A nanobody against a DUF4926 domain-containing protein from Desulfoluna

The surface this nanobody covers on its target, a DUF4926 domain-containing protein from Desulfoluna, is formed by helices and an adjoining loop. It presents aromatic and aliphatic side chains alongside charged ones.

Target sequence: MGCIERYFKLRRGDIVFVKYTFEALDNLLVVTTVNRDRDIIVLRIAPGCEDEVERVLESFEGTVCLEEIEAPDFHESR

Starting nanobody: QVQLQESGGGLVQAGGSLRLSCAASGSIGSDYDAGWYRQAPGKQREFVAISLGERLYYAGSVKGRFTISRDNAKNTVYLQMNSLEPEDTAVYYCNVLWDDRFYWGQGTQVTVSA

Predicted starting complex, target first:
């Protein structure tokens, strides 16, 4: 099994907060912006870390608005 | 480099207030980001309040009760905690992000009795 990917839409200004918080708490995932012209991030989560990541996401409730979405319509081109 | 010293923790009755301080010393500029985190017994560390540039973020459970602030002349970050509840009992940690590095304090215990 590879890494688990979860995609979220949020305000661009809040991306730094999300990165800061995950980096400060555990470093168990990589937060990457998907297409710099969009307000979409992907969390690449190591297997076994899903519950910890979910707990951190739940802690954002009332702080920032994260809308989980399906993987964006883009190809595996770089 | 940068050292952080937390103070202001202690025992307080529910409904009470405390003010935590986090004094930064060493080679630090005035453009750092700062935050407060806490860890209750048997639980994982969670975010409480974060100051990033001009933006302030609070955990939903503390919003309206806690206020993060700073005194740039003293390189000190504060957490004013009002209307404390027993569920706020935890070790509180401050951190600072400066020059692309995180710095952590050793924590200060806050205990809220019913």
């Amino acid at each position: 099994m590879g890494c688990i990917e979860r995609y979220f839409k949020l305000r661009r200004g809040d991306i730094v907060f999300v990165k800061y918080t995950f980096e400060a708490l555990d470093n168990l995932l990589v937060v990457t912006t998907v297409n710099r012209d969009r307000d979409i991030i992907v969390l690449r989560i190591a297997p076994g870390c899903e519950d910890e990541v979910e707990r951190v996401l739940e802690s954002f409730e009332g702080t920032v608005c994260l809308e989980e979405i399906e993987a964006p319509d883009f190809h595996e081109s770089r | 480099q940068v050292q952080l010293q937390e103070s202001g923790g202690g025992l307080v009755q529910a409904g009470g207030s405390l003010r935590l301080s986090c004094a930064a010393s060493g080679s630090i500029g005035s453009d750092y980001d700062a935050g407060w985190y806490r860890q209750a017994p048997g639980k994982q560390r969670e975010f409480v309040a974060i100051s990033l540039g001009e933006r302030l973020y609070y955990a939903g459970s503390v919003k309206g009760r806690f206020t993060i602030s700073r005194d740039n002349a003293k390189n000190t970050v504060y957490l004013q905690m009002n209307s404390l509840e027993p569920e706020d009992t935890a070790v509180y940690y401050c951190n600072v992000l400066w020059d692309d590095r995180f710095y952590w304090g050793q924590g200060t215990q806050v205990t809220v009795s019913a």

Numbering runs sequentially along each chain and follows no antibody scheme. All the complexes are computed models, and the binding outcomes drawn from them are predictions rather than measurements.

At the start, the binder's CDR2 loop region lies against target Phe17, Tyr20 and Thr63, its CDR3 meets target Tyr20, Glu23 and Ala24, and its framework reaches target Leu25, Glu52 and Arg55. Each variant mutates the best binder so far, called the working design, and is compared with it.

Q: Does p.Asn95Glu weaken predicted binding?

A: Yes, severely. Binder Asn95, in CDR3, hydrogen-bonds to target Tyr20, whereas the glutamate variant cannot be placed reliably on the target. A likely reason is the cost of drawing a charged carboxylate out of water and into the interface. The starting nanobody remains the working design.

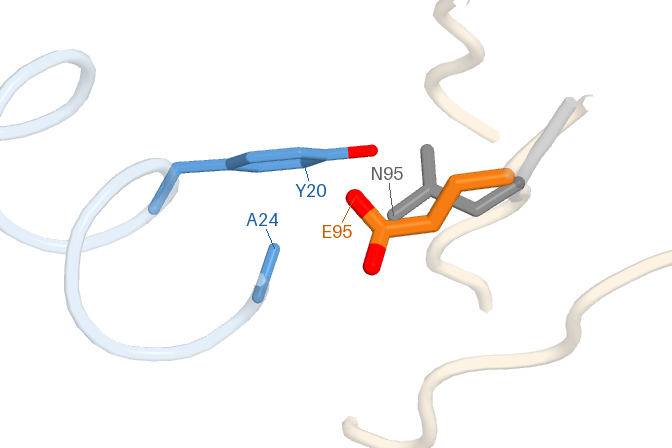
The p.Asn95Glu variant laid onto the earlier pose near target Tyr20 and Ala24, with the old side chain gray, the new one orange and target residues blue. The close-ups each come from a single predicted structure, whose polar contacts are dashed; only those that persist from model to model count as bonds in the text.

Q: How would you describe the impact of p.Phe102His on predicted binding?

A: Positive, most likely. Histidine keeps this CDR3 position against target Tyr20, Glu23 and Ala24 and adds a hydrogen bond to Glu23, which a phenyl ring cannot supply. That gain seems to outweigh a hydrogen bond lost between binder Gln44 and target Glu52. His102 is carried forward.

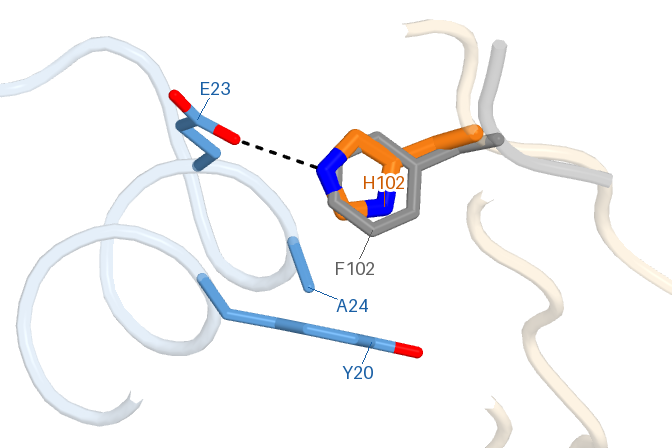
The p.Phe102His mutation beside target Tyr20, Glu23 and Ala24.

Q: Is the p.Leu52Asp variant expected to be a poorer binder than the working design?

A: Yes, a far poorer one. Binder Leu52, in CDR2, rests on target Val16, Phe17 and Tyr20. With aspartate, no dependable binding arrangement emerges, probably because this greasy patch offers a charge nothing in exchange for its water. Leucine stays.

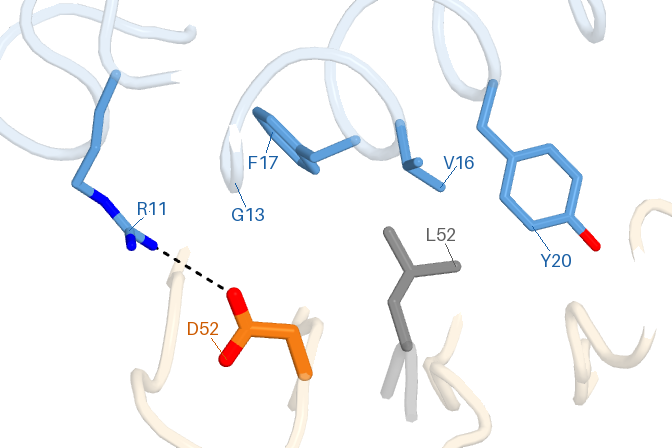
The p.Leu52Asp mutation with target Val16, Phe17 and Tyr20.

Q: True or false: the p.Tyr57Ser variant would outperform the working design in modeled binding.

A: False, it would badly underperform. Binder Tyr57, in CDR2, hydrogen-bonds to target Asp14 and lies against Asp14, Phe17, Thr63 and Val64. Serine leaves the binder's placement uncertain, presumably because it keeps a hydroxyl but lacks the ring that spans helix and loop. Tyrosine stays.

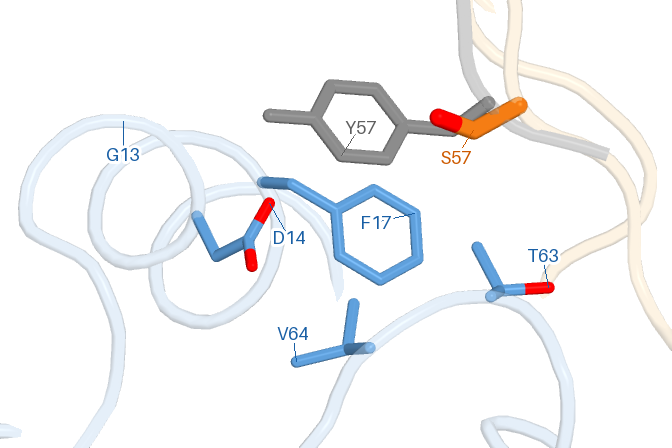
The p.Tyr57Ser mutation among target Asp14, Phe17, Thr63 and Val64.

Q: Does p.Ala34Tyr weaken predicted binding?

A: No, it strengthens it. Alanine and tyrosine at this CDR1 position both only graze target Tyr20, so the contacts do not explain the gain. The larger side chain may support neighboring parts of the binder. Tyr34 joins the working design.

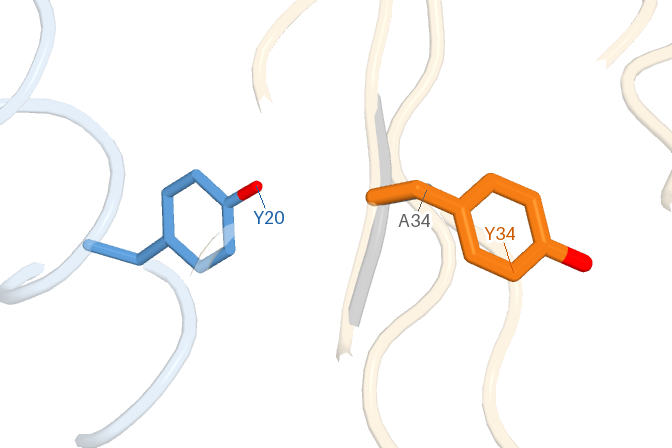
The p.Ala34Tyr mutation near target Tyr20.

Q: What impact is p.Arg55Pro expected to have on binding?

A: Negative, most likely. Binder Arg55, in CDR2, sits near the like charge of target Arg11, while proline makes no lasting contact. Relieving that repulsion ought to help, so the cause probably lies elsewhere. Proline may distort the loop, and it cannot form the salt bridge to target Asp14 seen in the starting complex. Arginine is retained.

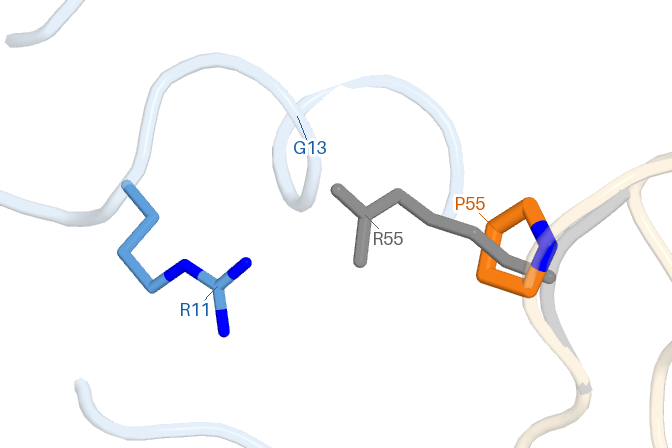
The binder's p.Arg55Pro mutation with target Arg11 and Gly13.

Q: Is the p.Tyr57Arg variant a poorer predicted binder than the working design?

A: Yes, much poorer. Binder Tyr57 here hydrogen-bonds to target Asp14 and the Gly13 backbone while covering Phe17, Thr63 and Val64. Arginine could in principle pair with Asp14, yet it yields no trustworthy complex. A flexible, charged chain appears to be no substitute for the ring, which is kept.

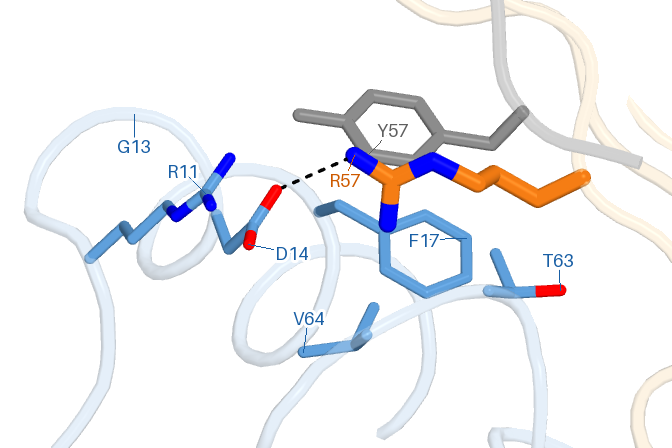
The p.Tyr57Arg mutation among target Gly13, Asp14, Phe17, Thr63 and Val64.

Q: True or false: the p.Ala59Ile variant would beat the working design in predicted binding.

A: True, it would. Binder Ala59, in CDR2, brushes target Thr63, and isoleucine also reaches target Ser59. These contacts are faint, so better filling of the space is only a tentative explanation. Ile59 is carried forward.

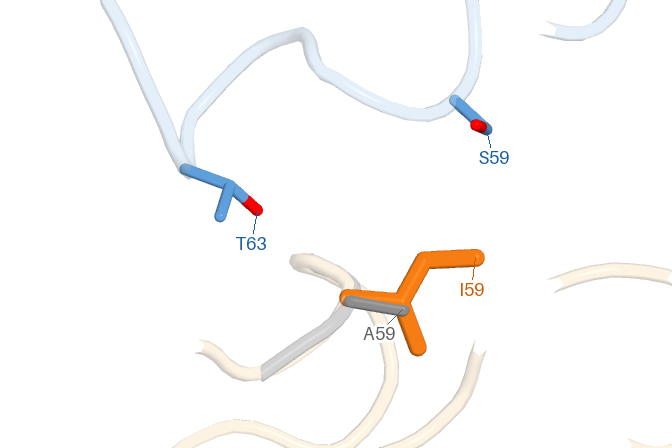
The binder's p.Ala59Ile mutation beside target Ser59 and Thr63.

Q: Does p.His102Tyr weaken modeled binding?

A: Yes, it does. Tyrosine preserves the hydrogen bond to target Glu23 and the packing with Tyr20 and Glu23, but loses Ala24. Elsewhere, binder Arg55 gains a hydrogen bond to the backbone of target Gly13, and binder Lys63 loses its bond to the backbone of target Gly62. Histidine stays, its compact ring apparently better at combining polarity with fit.

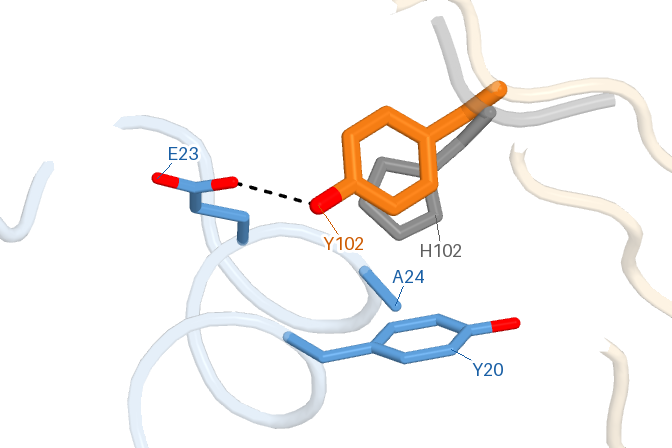
The p.His102Tyr mutation with target Tyr20, Glu23 and Ala24.

Q: How would you describe the predicted impact of p.Tyr57Ile on binding?

A: Strongly negative, most likely. Isoleucine still meets target Phe17 and Thr63 but gives up Val64 and Asp14, including the hydrogen bond. Binder Arg55 also comes away from target Gly13. Hydrophobicity alone seems insufficient without tyrosine's reach and flat shape, and the variant is set aside.

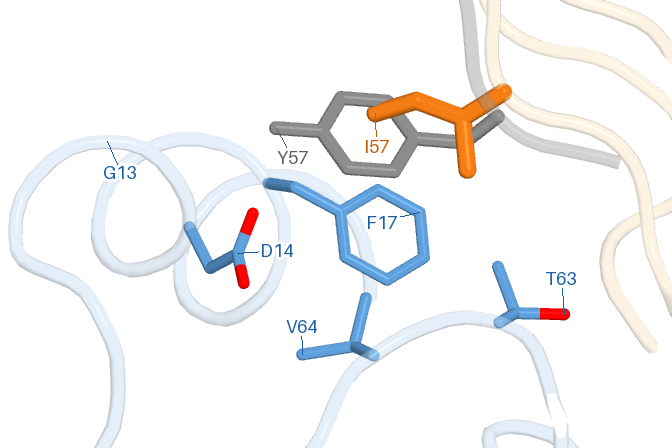
The p.Tyr57Ile mutation among target Asp14, Phe17, Thr63 and Val64.

Q: Is the p.Gly35Asp variant expected to bind more poorly than the working design?

A: Yes, far more poorly. Binder Gly35, in CDR1, only skims target Tyr20, yet aspartate leaves the binder without a convincing position on the target. Glycine may mark a spot with little room for a side chain, especially a charged one. It is retained.

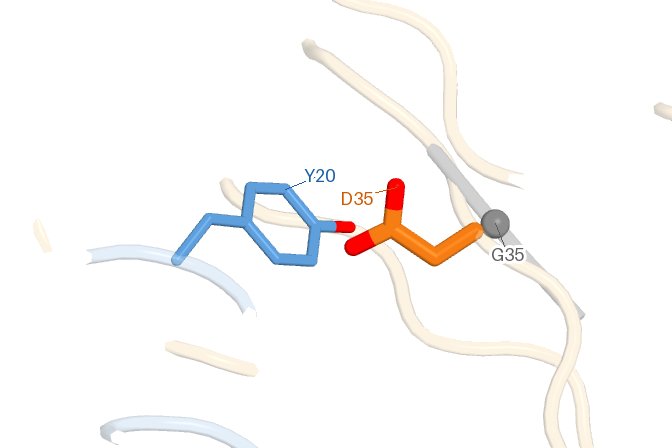
The p.Gly35Asp variant laid onto the earlier pose near target Tyr20.

Q: True or false: the p.Asn95Gln variant would outperform the working design in computed binding.

A: False, the two would roughly tie. Glutamine keeps the hydrogen bond to target Tyr20 and adds packing against it, while binder Lys63 loses its hydrogen bond to the backbone of target Gly62. Since the similarly sized glutamate fares so badly, a neutral amide seems to matter more than length. Asn95 stays.

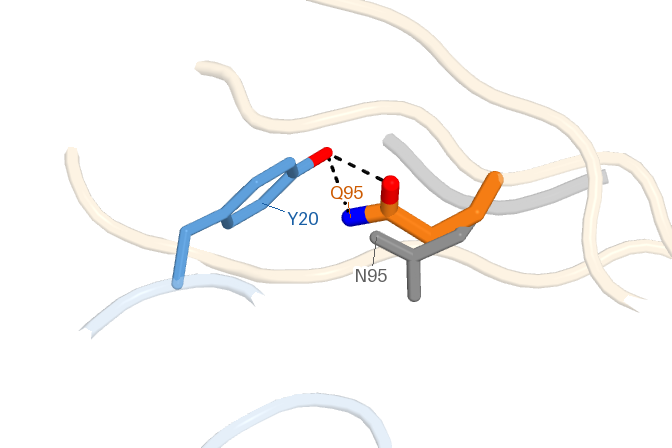
The p.Asn95Gln mutation beside target Tyr20.

Q: Does p.Leu52Ile weaken predicted binding?

A: No, it looks unaffected. Isoleucine covers target Val16, Phe17 and Tyr20 as leucine does, suggesting that the patch accepts either branching pattern in a nonpolar side chain of this size. The working design keeps Leu52.

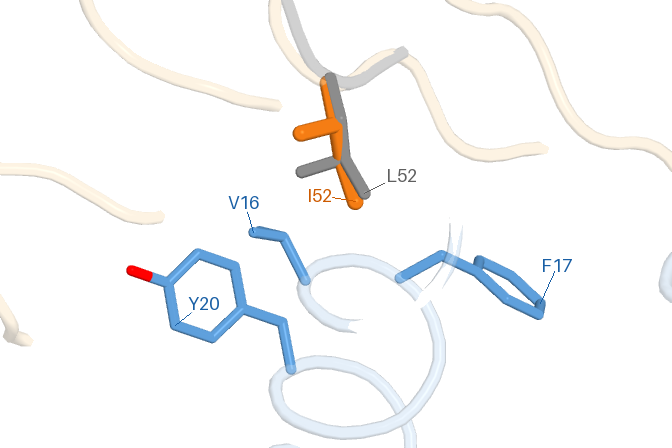
The p.Leu52Ile mutation with target Val16, Phe17 and Tyr20.

Q: What is the impact of p.Leu52Gly on modeled binding?

A: Negative, most likely. Glycine gives up the hold on target Val16, Phe17 and Tyr20, and binder Arg55 no longer leans on target Gly13. Target Tyr20 gains packing from binder Asp33 and a backbone hydrogen bond from binder Asn95, apparently too little to compensate. Leucine stays, though leaving this patch bare seems less costly than placing aspartate on it.

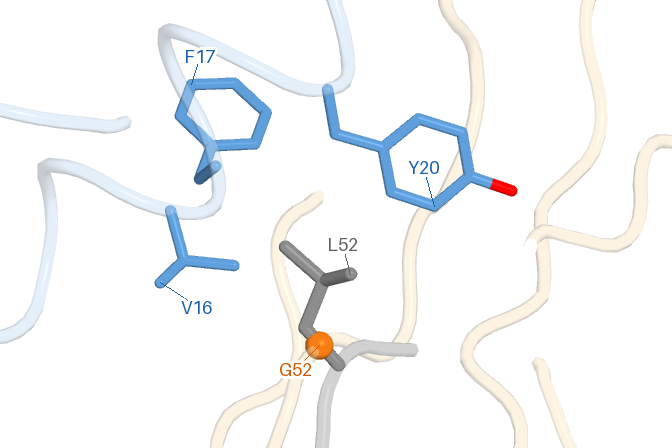
The p.Leu52Gly mutation facing target Val16, Phe17 and Tyr20.

Q: Is the p.Asp33Pro/p.Leu97Tyr variant a poorer predicted binder than the working design?

A: No, it is a better one. In CDR1, Pro33 settles against target Tyr20, which aspartate hardly reaches. In CDR3, Tyr97 takes over leucine's contact with the same residue. Removing a charge, stiffening a loop or adding an aromatic partner could each help, but the mutations arrive together and neither can be credited alone. Both are carried forward.

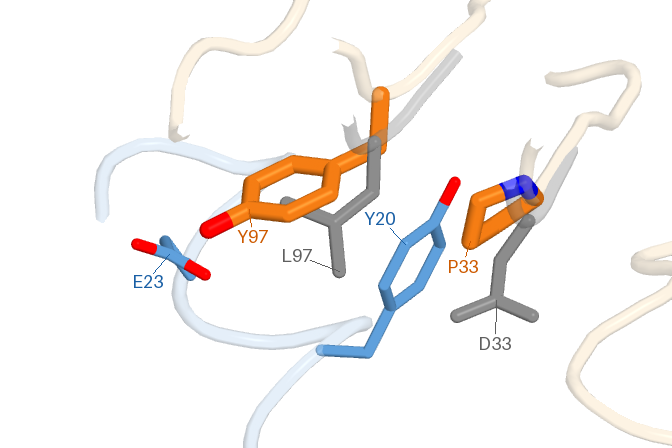
The p.Asp33Pro/p.Leu97Tyr mutations with target Tyr20 and Glu23.

Q: True or false: the p.Tyr57Ala variant would surpass the working design in predicted binding.

A: False, it would fall far short. Tyrosine covers target Phe17, Thr63 and Val64, whereas with alanine the binder shifts and this position meets target Phe17, Ser59 and Phe60. The framework rearranges too: binder Gln44 lets go of target Glu52, binder Phe47 replaces Arg45 on target Leu25, and binder Tyr37 and Arg45 hydrogen-bond to the target backbone at Thr21 and Ala24, respectively. Tyr57 thus appears to set the binder's orientation, and it stays.

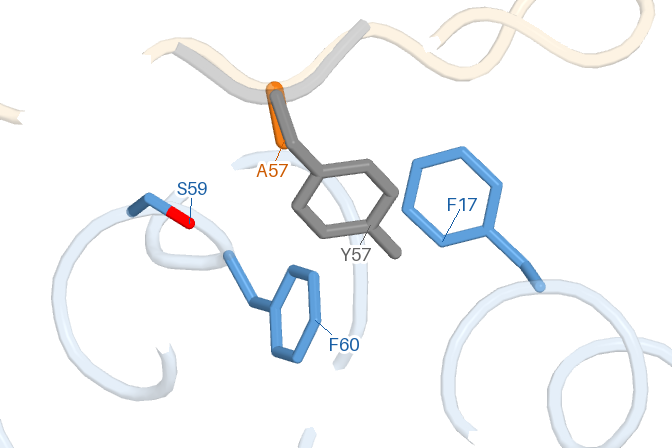
The p.Tyr57Ala mutation near target Phe17, Ser59 and Phe60, with the old binder laid onto the new pose.

Q: Does p.Ile59Ala weaken computed binding?

A: Yes, it does. Binder Ile59 now rests against target Ser59, and returning to alanine leaves only a glancing contact with target Thr63. This supports the idea that the extra bulk is useful. Isoleucine is kept.

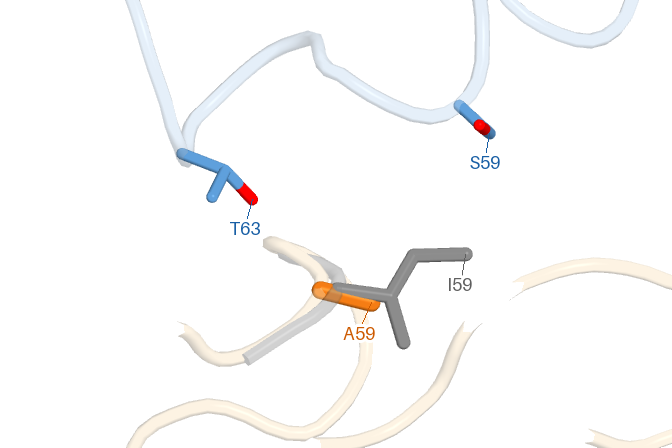
The binder's p.Ile59Ala mutation beside target Ser59 and Thr63.

Q: How would you describe the expected effect of p.Tyr34Leu on binding?

A: Negative, most likely. Leucine loses tyrosine's light touch on target Tyr20, and binder Leu52 also stops packing against that residue. With tyrosine ahead of both alanine and leucine, its ring may act indirectly by holding other binder residues in place. Tyr34 stays.

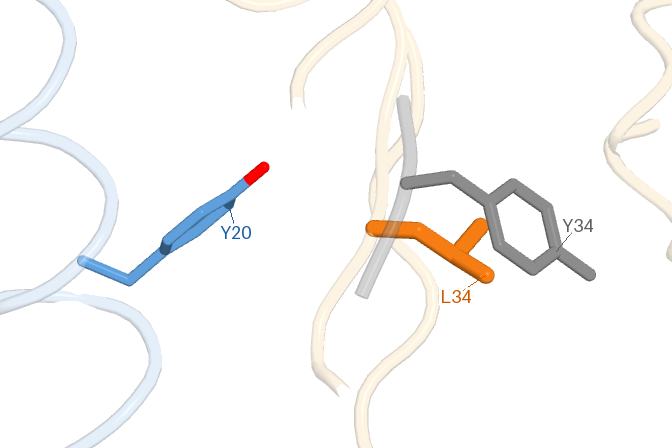
The p.Tyr34Leu mutation near target Tyr20.

Q: Is the p.Asn95Met variant predicted to be a poorer binder than the working design?

A: Yes, a poorer binder. Methionine forfeits the hydrogen bond to target Tyr20 and finds no stable contact instead. Binder Ile50 and His102 also slip off Tyr20, and binder Phe47 off target Thr21, although binder Tyr57 gains contact with target Asp14. The amide's bond probably helps organize the surrounding packing, and Asn95 is retained.

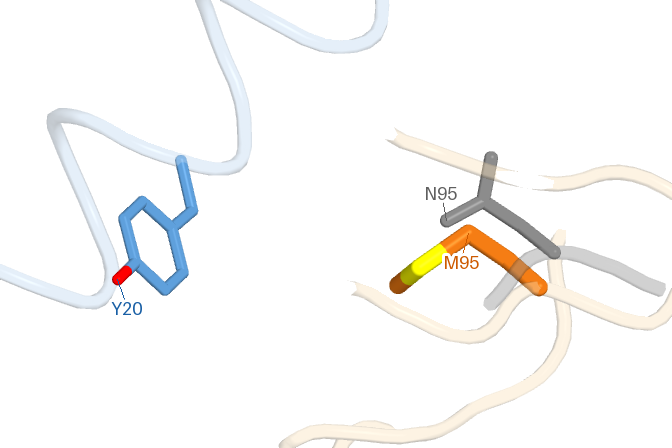
The p.Asn95Met mutation beside target Tyr20.

The best design overall carries p.Asp33Pro/p.Ala34Tyr/p.Ala59Ile/p.Leu97Tyr/p.Phe102His. It is predicted to bind far better than the starting nanobody, and its interface is modeled with confidence.

Final sequence: QVQLQESGGGLVQAGGSLRLSCAASGSIGSDYPYGWYRQAPGKQREFVAISLGERLYYIGSVKGRFTISRDNAKNTVYLQMNSLEPEDTAVYYCNVYWDDRHYWGQGTQVTVSA

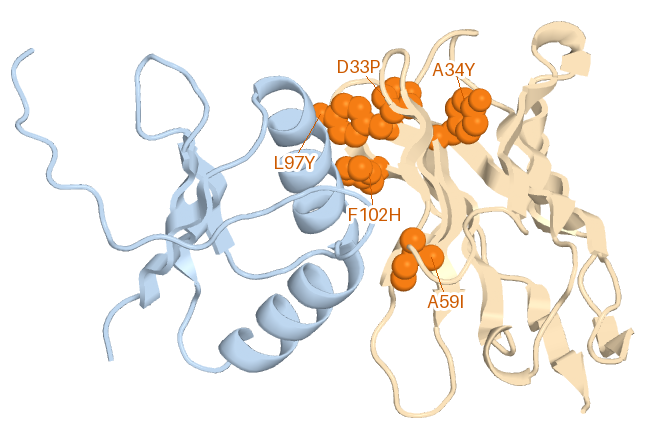
The whole final complex, with the target pale blue, the binder pale orange and the side chains that differ from the start as orange spheres.

The predictions favor a binder that surrounds target Phe17 and Tyr20 with uncharged side chains. Binder Tyr57 links target Phe17 to the loop at Thr63 and Val64, and every replacement tried is far worse. Binder position 52 suits leucine or isoleucine, and position 95 a neutral amide that hydrogen-bonds to target Tyr20. Binder Pro33 and Tyr97, favored as a pair, also flank that ring. Binder Tyr37, Phe47, Ile50 and Trp104 supply further packing, though their preferences are untested.

Around this core, the models prefer a binder with histidine at 102 to hydrogen-bond to target Glu23 while touching Ala24, isoleucine at 59 to reach target Ser59, and tyrosine at 34, probably as support. Binder Arg55, which forms a salt bridge with target Asp14 in the final complex, is preferred to proline. Above all, the predictions argue against replacing binder Tyr57 or putting acidic side chains at binder positions 35, 52 and 95, close to target Tyr20.